# Designing a Minibinder for Very Short Patch Repair Endonuclease

The target is very short patch repair endonuclease from Actinomycetota.

Target sequence: MRANRGRDTGPELQLRALLFEHGLRYRVSVRPISQLRRTADIVFPRARVAVFVDGCYWHGCPEHYRPSIKNSEFWATKIASNRLRDEDTNRALAAAGWTVVRCWEHEDPTVSAERVIDALDKSSS

Starting binder: SLEELLEKLNKEIIKIGKEIVKEFDKNPEEYMMHKMFIEEIIDYAKYGEVELNDAKAVKKLYELNKDDYSKKLRKLFRKLIKTMEELVKNQ

Computed backbone of the complex, before any changes:
């Protein structure tokens, strides 16, 4: 199980490959806004599109959320805190004119790639 | 310089965090969630994203579980907490 949102995860690498094959170029693991201490997994600076590939357990995925463990209140609070942090990130980026695409790591990367491409097409107008 | 201090503290957090993960791997069924949390802290430190609330959460996890932790884990957690608190104080 991976809690690390960092770099070179299997699902993230598959998504990056599909975007690259589509002729897209991007930056990896950078802050969309330097003053906002949040690193996006994939960034398209000109289009102002930021992509996050979220781990299922820490971000409260409906399919993989598992209550009823030791210290359950602590872990539930931690997951809720992560969701609030994600929401704050989304709002801060949106307020700065960025489009945010969040993908679950369990999603089919071709579906995730289509969502990113759609966001890029819409931002070009 | 302040930038050099913050970099040093973040590197120390990563080092201590990795030692903790190694200890958790000795009992993976017991500590899977604990390991995942510390890996998140390591990642935050890697990108300069550790915040006050992260330090508070690590301290809370320690307080909830210290009686179950080995002597080595207790020492590592105390060192991690101290280092994180120093980092956030200077940020």
């Amino acid at each position: 199980m991976r809690a690390n949102r960092g770099r070179d995860t299997g699902p993230e690498l598959q998504l990056r490959a599909l975007l690259f094959e589509h002729g897209l170029r991007y930056r990896v693991s950078v802050r969309p806004i330097s003053q906002l201490r949040r690193t996006a997994d994939i960034v398209f600076p000109r289009a102002r599109v930021a992509v996050f590939v979220d781990g299922c357990y820490w971000h409260g995925c409906p399919e993989h959320y598992r209550p009823s463990i030791k210290n359950s209140e602590f872990w539930a609070t931690k997951i809720a805190s992560n969701r609030l942090r994600d929401e704050d990130t989304n709002r801060a980026l949106a307020a700065a004119g960025w489009t945010v695409v969040r993908c679950w790591e369990h999603e089919d990367p071709t579906v995730s790639a289509e969502r990113v491409i759609d966001a890029l097409d819409k931002s070009s107008s | 310089s302040l930038e050099e201090l913050l970099e040093k503290l973040n590197k120390e957090i990563i080092k201590i965090g990795k030692e903790i993960v190694k200890e958790f791997d000795k009992n993976p069924e017991e500590y899977m969630m604990h390991k995942m949390f510390i890996e998140e802290i390591i990642d935050y430190a890697k990108y300069g994203e550790v915040e006050l609330n992260d330090a508070k959460a690590v301290k809370k996890l320690y307080e909830l579980n210290k009686d179950d932790y080995s002597k080595k884990l207790r020492k590592l957690f105390r060192k991690l907490i101290k280092t994180m608190e120093e980092l956030v104080k200077n940020q």

All structures and binding effects described here are computed, not measured.

## Along helices 2 and 3

Q: Binder Leu64, in helix 3, rests against target Phe74. What does L64I do?

A: The predicted effect is neutral, and the starting design stays. Isoleucine also meets Phe74, so either hydrophobic shape seems to serve.

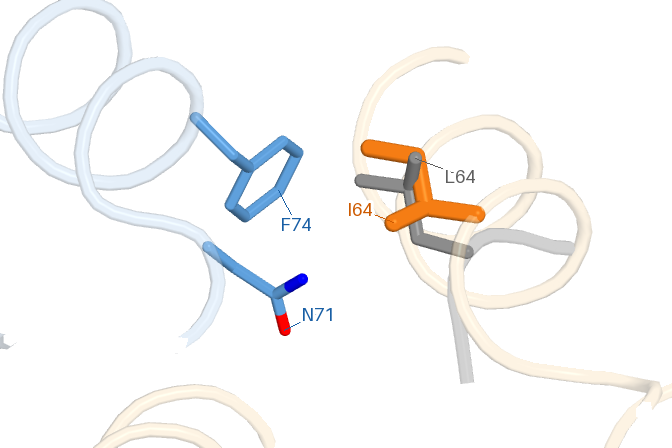
L64I beside target Asn71 and Phe74, with the old side chain gray, the new one orange and target residues blue. Dashes in these pictures mark polar contacts in a single prediction; the text follows the consensus of the predictions, so the two can differ.

Q: Binder Asp43 in helix 2 grazes target Gly6, and Asn65 in helix 3 hydrogen-bonds to target Asn71. How does D43E/N65S fare?

A: The calculation shows no preference, so neither change is kept. Serine preserves the Asn71 bond, and the longer glutamate bonds to target Thr39. The binder shifts, however, and contacts lost elsewhere may offset the gains.

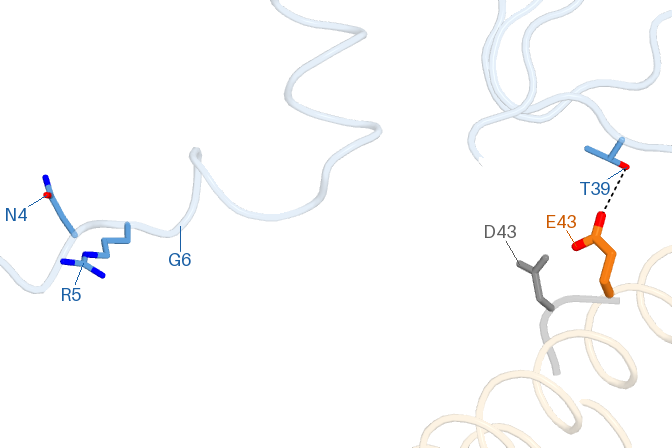
D43E with target Asn4, Arg5, Gly6 and Thr39.

Q: Binder Glu40 in helix 2 forms a salt bridge with target Lys78 and a hydrogen bond with Asn82. Binder Ala57 in helix 3 skims target Phe74. What about E40R/A57I?

A: The predicted effect is strongly negative, and the variant is dropped. Arg40 lies against target Trp58, Ile57 meets Lys78, and the binder moves. Replacing the lysine's acidic partner with a positive charge is a plausible cause, though Ile57 may contribute.

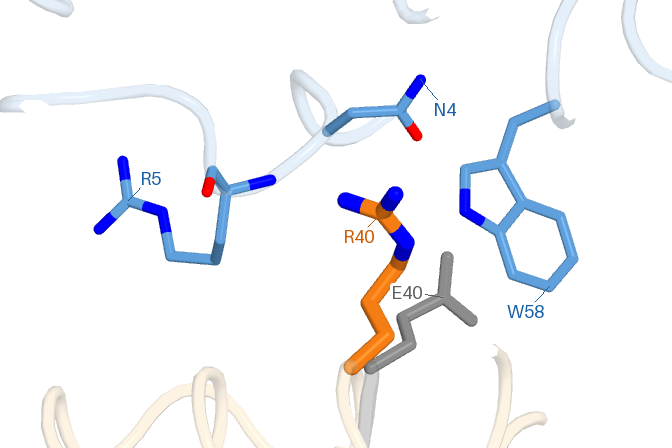
E40R with target Asn4, Arg5 and Trp58, the old binder overlaid on the new pose.

## Helix 1 and the binder's loops

Q: Binder Glu12, in helix 1, has no lasting contact with the target. Does E12K matter?

A: It is expected to enhance affinity, and this becomes the best design so far. Lys12 makes no lasting contact either, so the interface offers no explanation.

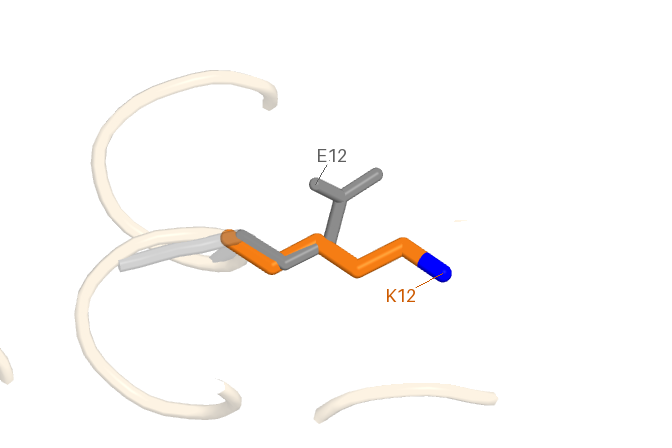
E12K, with no target residue near enough to be drawn.

Q: In the binder's loops, Glu51 forms salt bridges with target Arg38 and Arg85, while Gln91 hydrogen-bonds to target Arg37. What comes of E51K/Q91E?

A: The pair is disfavored by the calculation and set aside. Glu91 gains a salt bridge to Arg37, but Lys51 gives up the old bridges and puts positive charge near that same arginine. Backbone bonds from binder Gly48 and Val50 also disappear. This arginine-rich patch probably prefers an acid at 51.

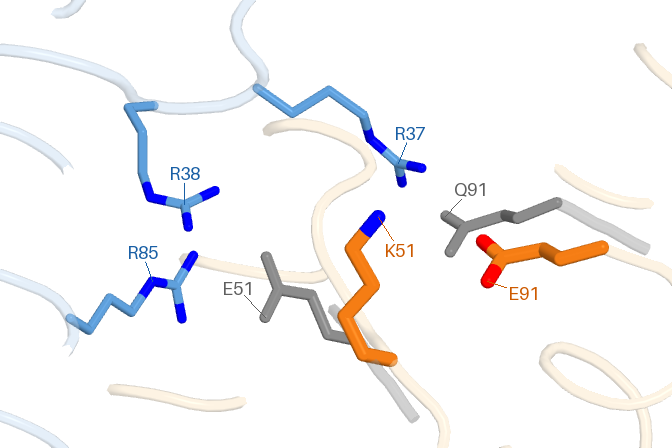
E51K/Q91E with target Arg37, Arg38 and Arg85.

## Around the target's aromatic residues

Q: Binder Met33, in helix 2, nestles against target Ile69 and Trp75. What happens with M33L?

A: This change is expected to reduce affinity, so methionine stays. Leucine keeps Trp75 but trades Ile69 for target Tyr57. Its branched side chain may fit less well in this version of the binder.

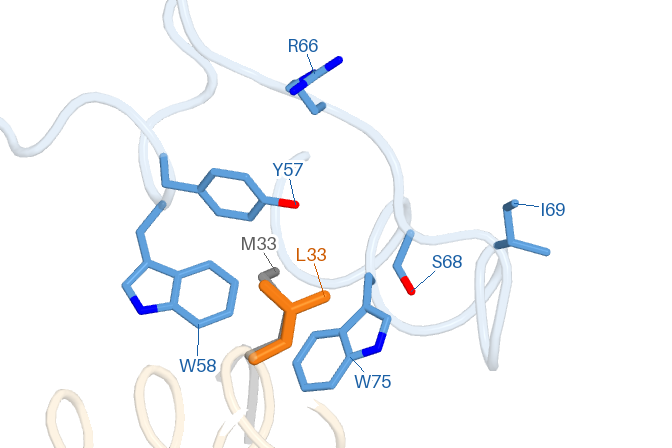
M33L with target Tyr57, Trp58, Ile69 and Trp75.

Q: With Lys12 in place, binder Leu64 still leans on target Phe74. How does L64I fare here?

A: Predicted affinity is essentially unchanged, and leucine remains. Isoleucine again holds the Phe74 contact. A new salt bridge between binder Glu30 and target Lys70 brings no evident benefit.

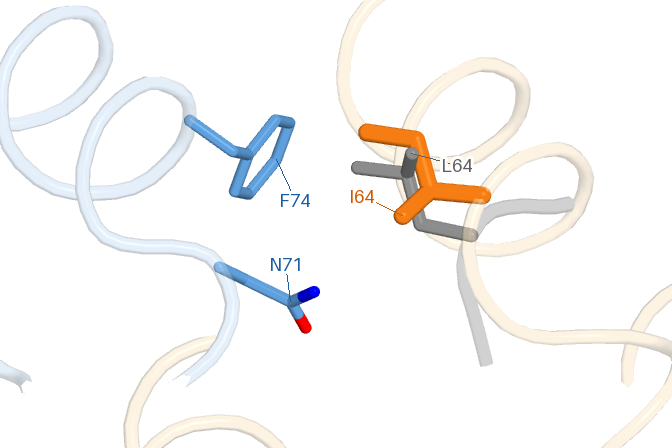
L64I next to target Asn71 and Phe74.

Q: Binder Glu40 now touches target Trp58, hydrogen-bonds to it and Asn82, and pairs with Lys78. Binder Glu51 pairs with target Arg38 and Arg85. What does E40Y/E51R do?

A: The calculation strongly disfavors it, and both glutamates stay. Tyr40 contacts Trp58 and hydrogen-bonds to Lys78, but cannot form a salt bridge. Arg51 bonds to the backbone of target Arg37 while crowding the charges of Arg37, Arg38 and Arg85. Repulsion and lost charge pairing probably hurt, though the two changes cannot be separated.

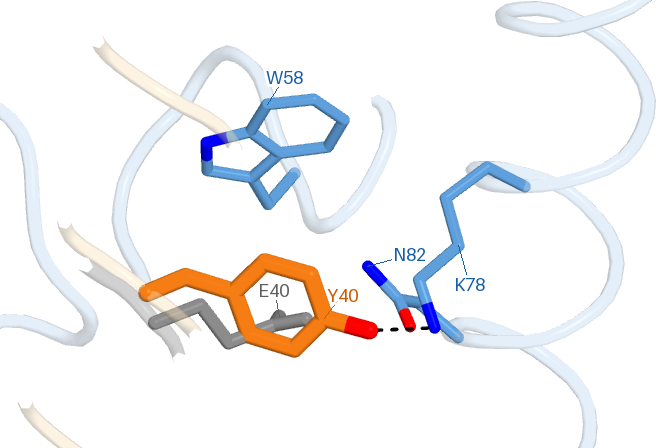
E40Y with target Trp58, Lys78 and Asn82.

Q: Binder Glu40 reaches target Trp58, Lys78 and Asn82. What is the effect of E40D, which shortens it by a carbon?

A: The predicted effect is negative, so Glu40 is retained. Aspartate keeps the Lys78 salt bridge but loses Trp58 and Asn82. Charge alone appears insufficient here.

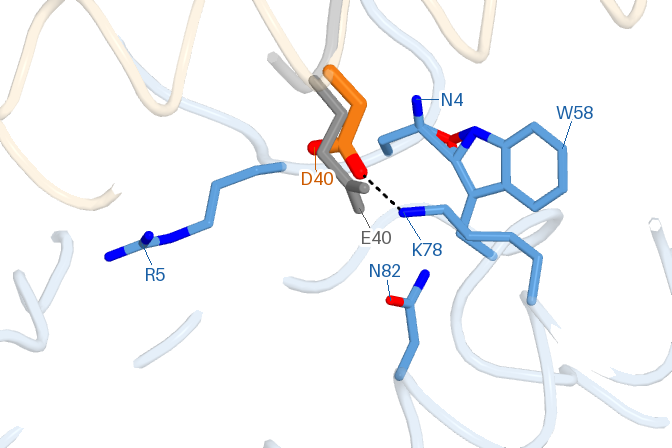
E40D with target Trp58, Lys78 and Asn82.

Q: Binder Met33 touches target Ile69 and Trp75, and Lys60 in helix 3 lies along target Phe74. How does M33Q/K60V compare?

A: It is neither favored nor disfavored by the calculation, and is not kept. Gln33 touches and hydrogen-bonds to target Tyr57, Ser68 and Trp75, while Val60 maintains the Phe74 contact. Polar bonds may compensate for methionine's hydrophobic contact.

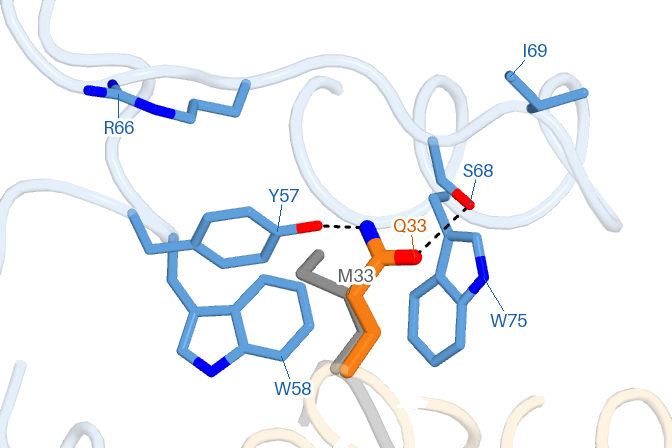
M33Q with target Tyr57, Ser68, Ile69 and Trp75.

## From the Arg37 loop to the Lys78 helix

Q: Binder Met32 in helix 2 makes no lasting target contact, and the loop residue Val50 has a backbone hydrogen bond with target Arg37. What follows from M32K/V50I?

A: No real change in affinity is expected, and the best design so far stands. Lys32 stays clear of the target, and Ile50 only brushes Arg37. The lost backbone bond seems dispensable here.

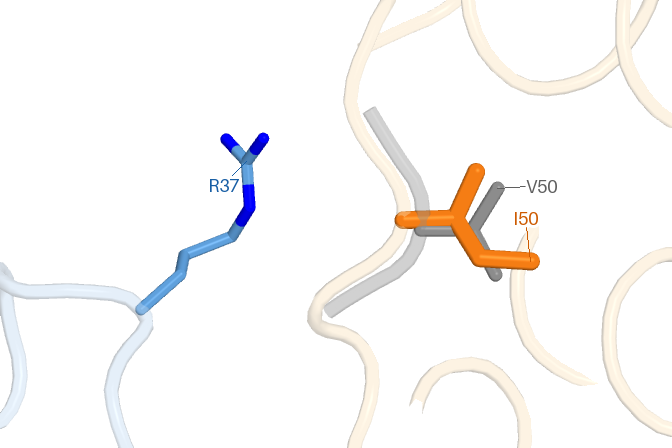
V50I beside target Arg37.

Q: Binder Phe37 in helix 2 sits against target Trp58, Trp75 and Lys78, while Ala57 hardly reaches target Phe74. What about F37M/A57F?

A: The predicted effect is positive, and both changes are carried forward. Met37 contacts Trp58, Phe74 and Trp75. Phe57 spreads across the target helix at Phe74, Thr77, Lys78 and Ser81, and binder Asn53 gains a hydrogen bond to Ser81. The ring probably covers surface that alanine left bare, although neither change is tested alone.

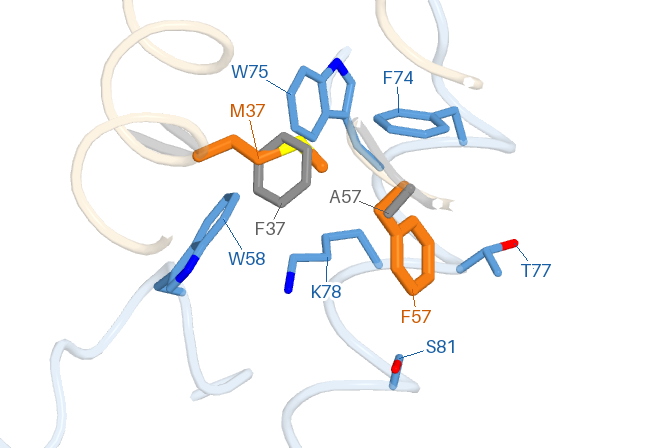
F37M/A57F with target Trp58, Phe74, Trp75, Thr77, Lys78 and Ser81.

Q: Binder Glu40 now holds target Trp58 and Lys78, and Asp54 in helix 3 forms a salt bridge with target Arg85. What does E40N/D54E bring?

A: The predicted effect is about nil, so neither is adopted. Asn40 keeps the contact and hydrogen bond with Trp58 but loses Lys78. Glu54 scarcely meets Arg85, which pairs with binder Glu49 instead. Asparagine is as short as aspartate, so keeping Trp58 may matter more than length or charge.

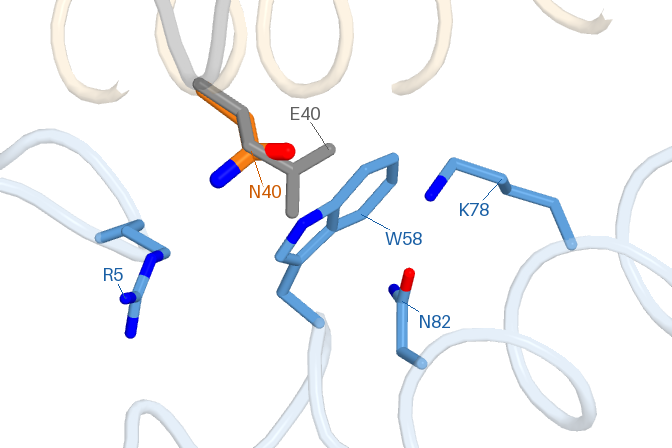
E40N with target Arg5, Trp58, Lys78 and Asn82.

Q: Binder Met37 touches target Trp58, Phe74 and Trp75, with Glu40 engaging Trp58 and Lys78. How does M37F/E40Q fare?

A: The calculation rates it about level, leaving Met37 and Glu40 in place. Phe37 regains its original partners, and Gln40 lies against Trp58 while hydrogen-bonding to target Lys78 and Asn82. Tolerance of Phe37 hints that Phe57 supplied the earlier gain, though Gln40 clouds the comparison.

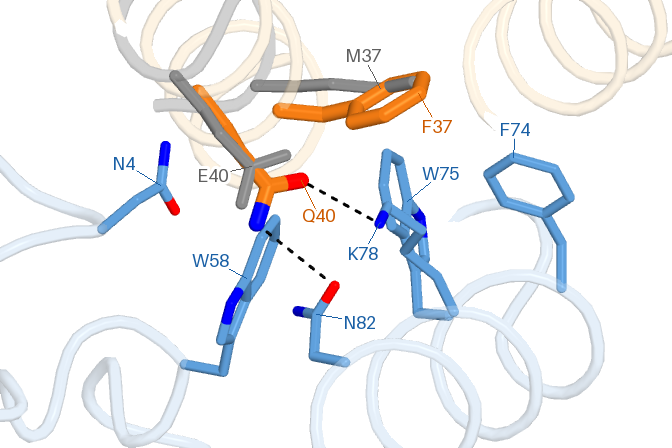
M37F/E40Q with target Trp58, Phe74, Trp75, Lys78 and Asn82.

## The flanks of helix 2

Q: Binder Met32 has no regular partner on the target, and Tyr44 rests on target Arg85. What happens with M32R/Y44R?

A: The pair is favored by the calculation and becomes the best design so far. Arg32 just grazes target Tyr57. Arg44 lies against Arg85, close to its positive charge and that of target Lys78, and binder Asp54 loses its Arg85 salt bridge. These contacts do not explain the gain, and neither change can be credited alone.

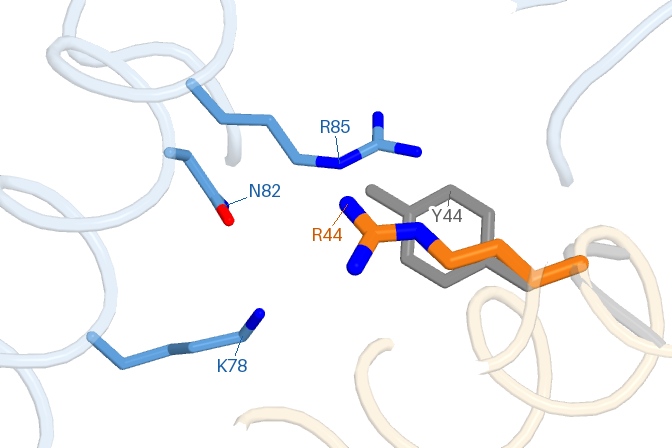
Y44R with target Lys78, Asn82 and Arg85.

Q: Binder Pro28, in a loop, makes no lasting target contact, while Met33 now touches target Trp58 and Trp75. What does P28S/M33L do?

A: Affinity is expected to stay about the same, and the variant is not kept. Ser28 remains off the interface, and Leu33 meets target Pro67 and Trp75. Leucine's earlier cost therefore seems to depend on its surroundings, or is offset by Ser28.

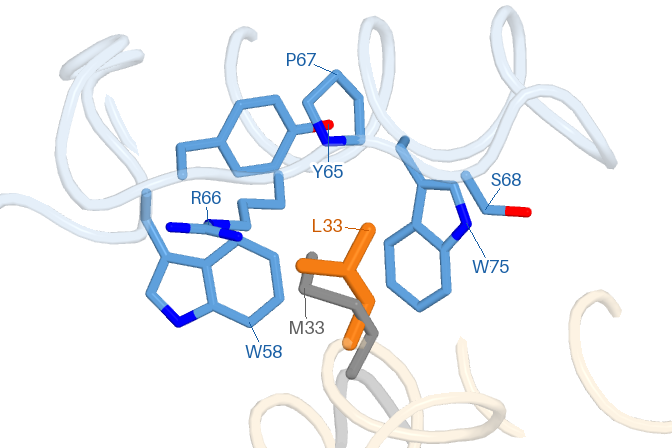
M33L with target Trp58, Pro67 and Trp75.

## What the target wants

The best design overall carries E12K/M32R/F37M/Y44R/A57F. It is strongly favored over the start by the calculation, and its interface is predicted with confidence.

Final binder: SLEELLEKLNKKIIKIGKEIVKEFDKNPEEYRMHKMMIEEIIDRAKYGEVELNDAKFVKKLYELNKDDYSKKLRKLFRKLIKTMEELVKNQ

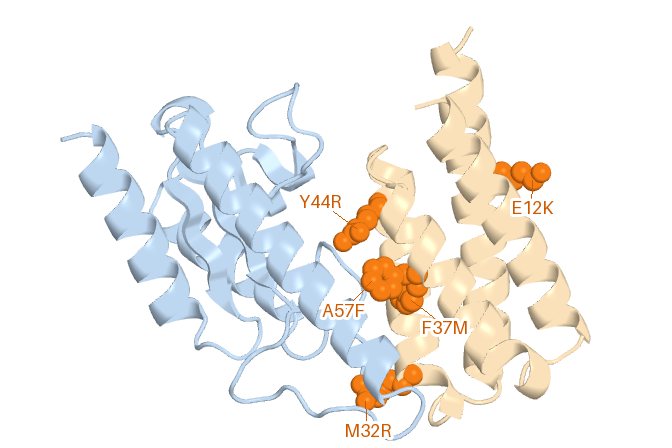
The whole final complex, with the target pale blue, the binder pale orange and side chains that differ from the start as orange spheres.

The predictions favor hydrophobic cover for target Trp58, Phe74 and Trp75, supplied by binder Met33, Met37, Leu61 and Leu64. They also favor the design with a large ring at binder position 57, lying along the target helix. Phenylalanine at 37 and isoleucine at 64 appear tolerated, while leucine at 33 brings no gain and can cost.

Binder position 40 seems to need a modestly sized polar side chain that contacts target Trp58. Glutamate does this while pairing with Lys78, and variants with asparagine or glutamine hold level. Aspartate is disfavored, as are the variants containing arginine or tyrosine there.

At target Arg31, Arg37, Arg38 and Arg85, the favored designs retain the binder's acidic Glu49 and Glu51, along with backbone bonds from Tyr47 and Gly48. The predictions argue against a positive residue at 51, since both variants with one are disfavored. That caution does not extend to the whole binder: Lys12 and the pairing of Arg32 with Arg44 are favored, for reasons the contacts leave open.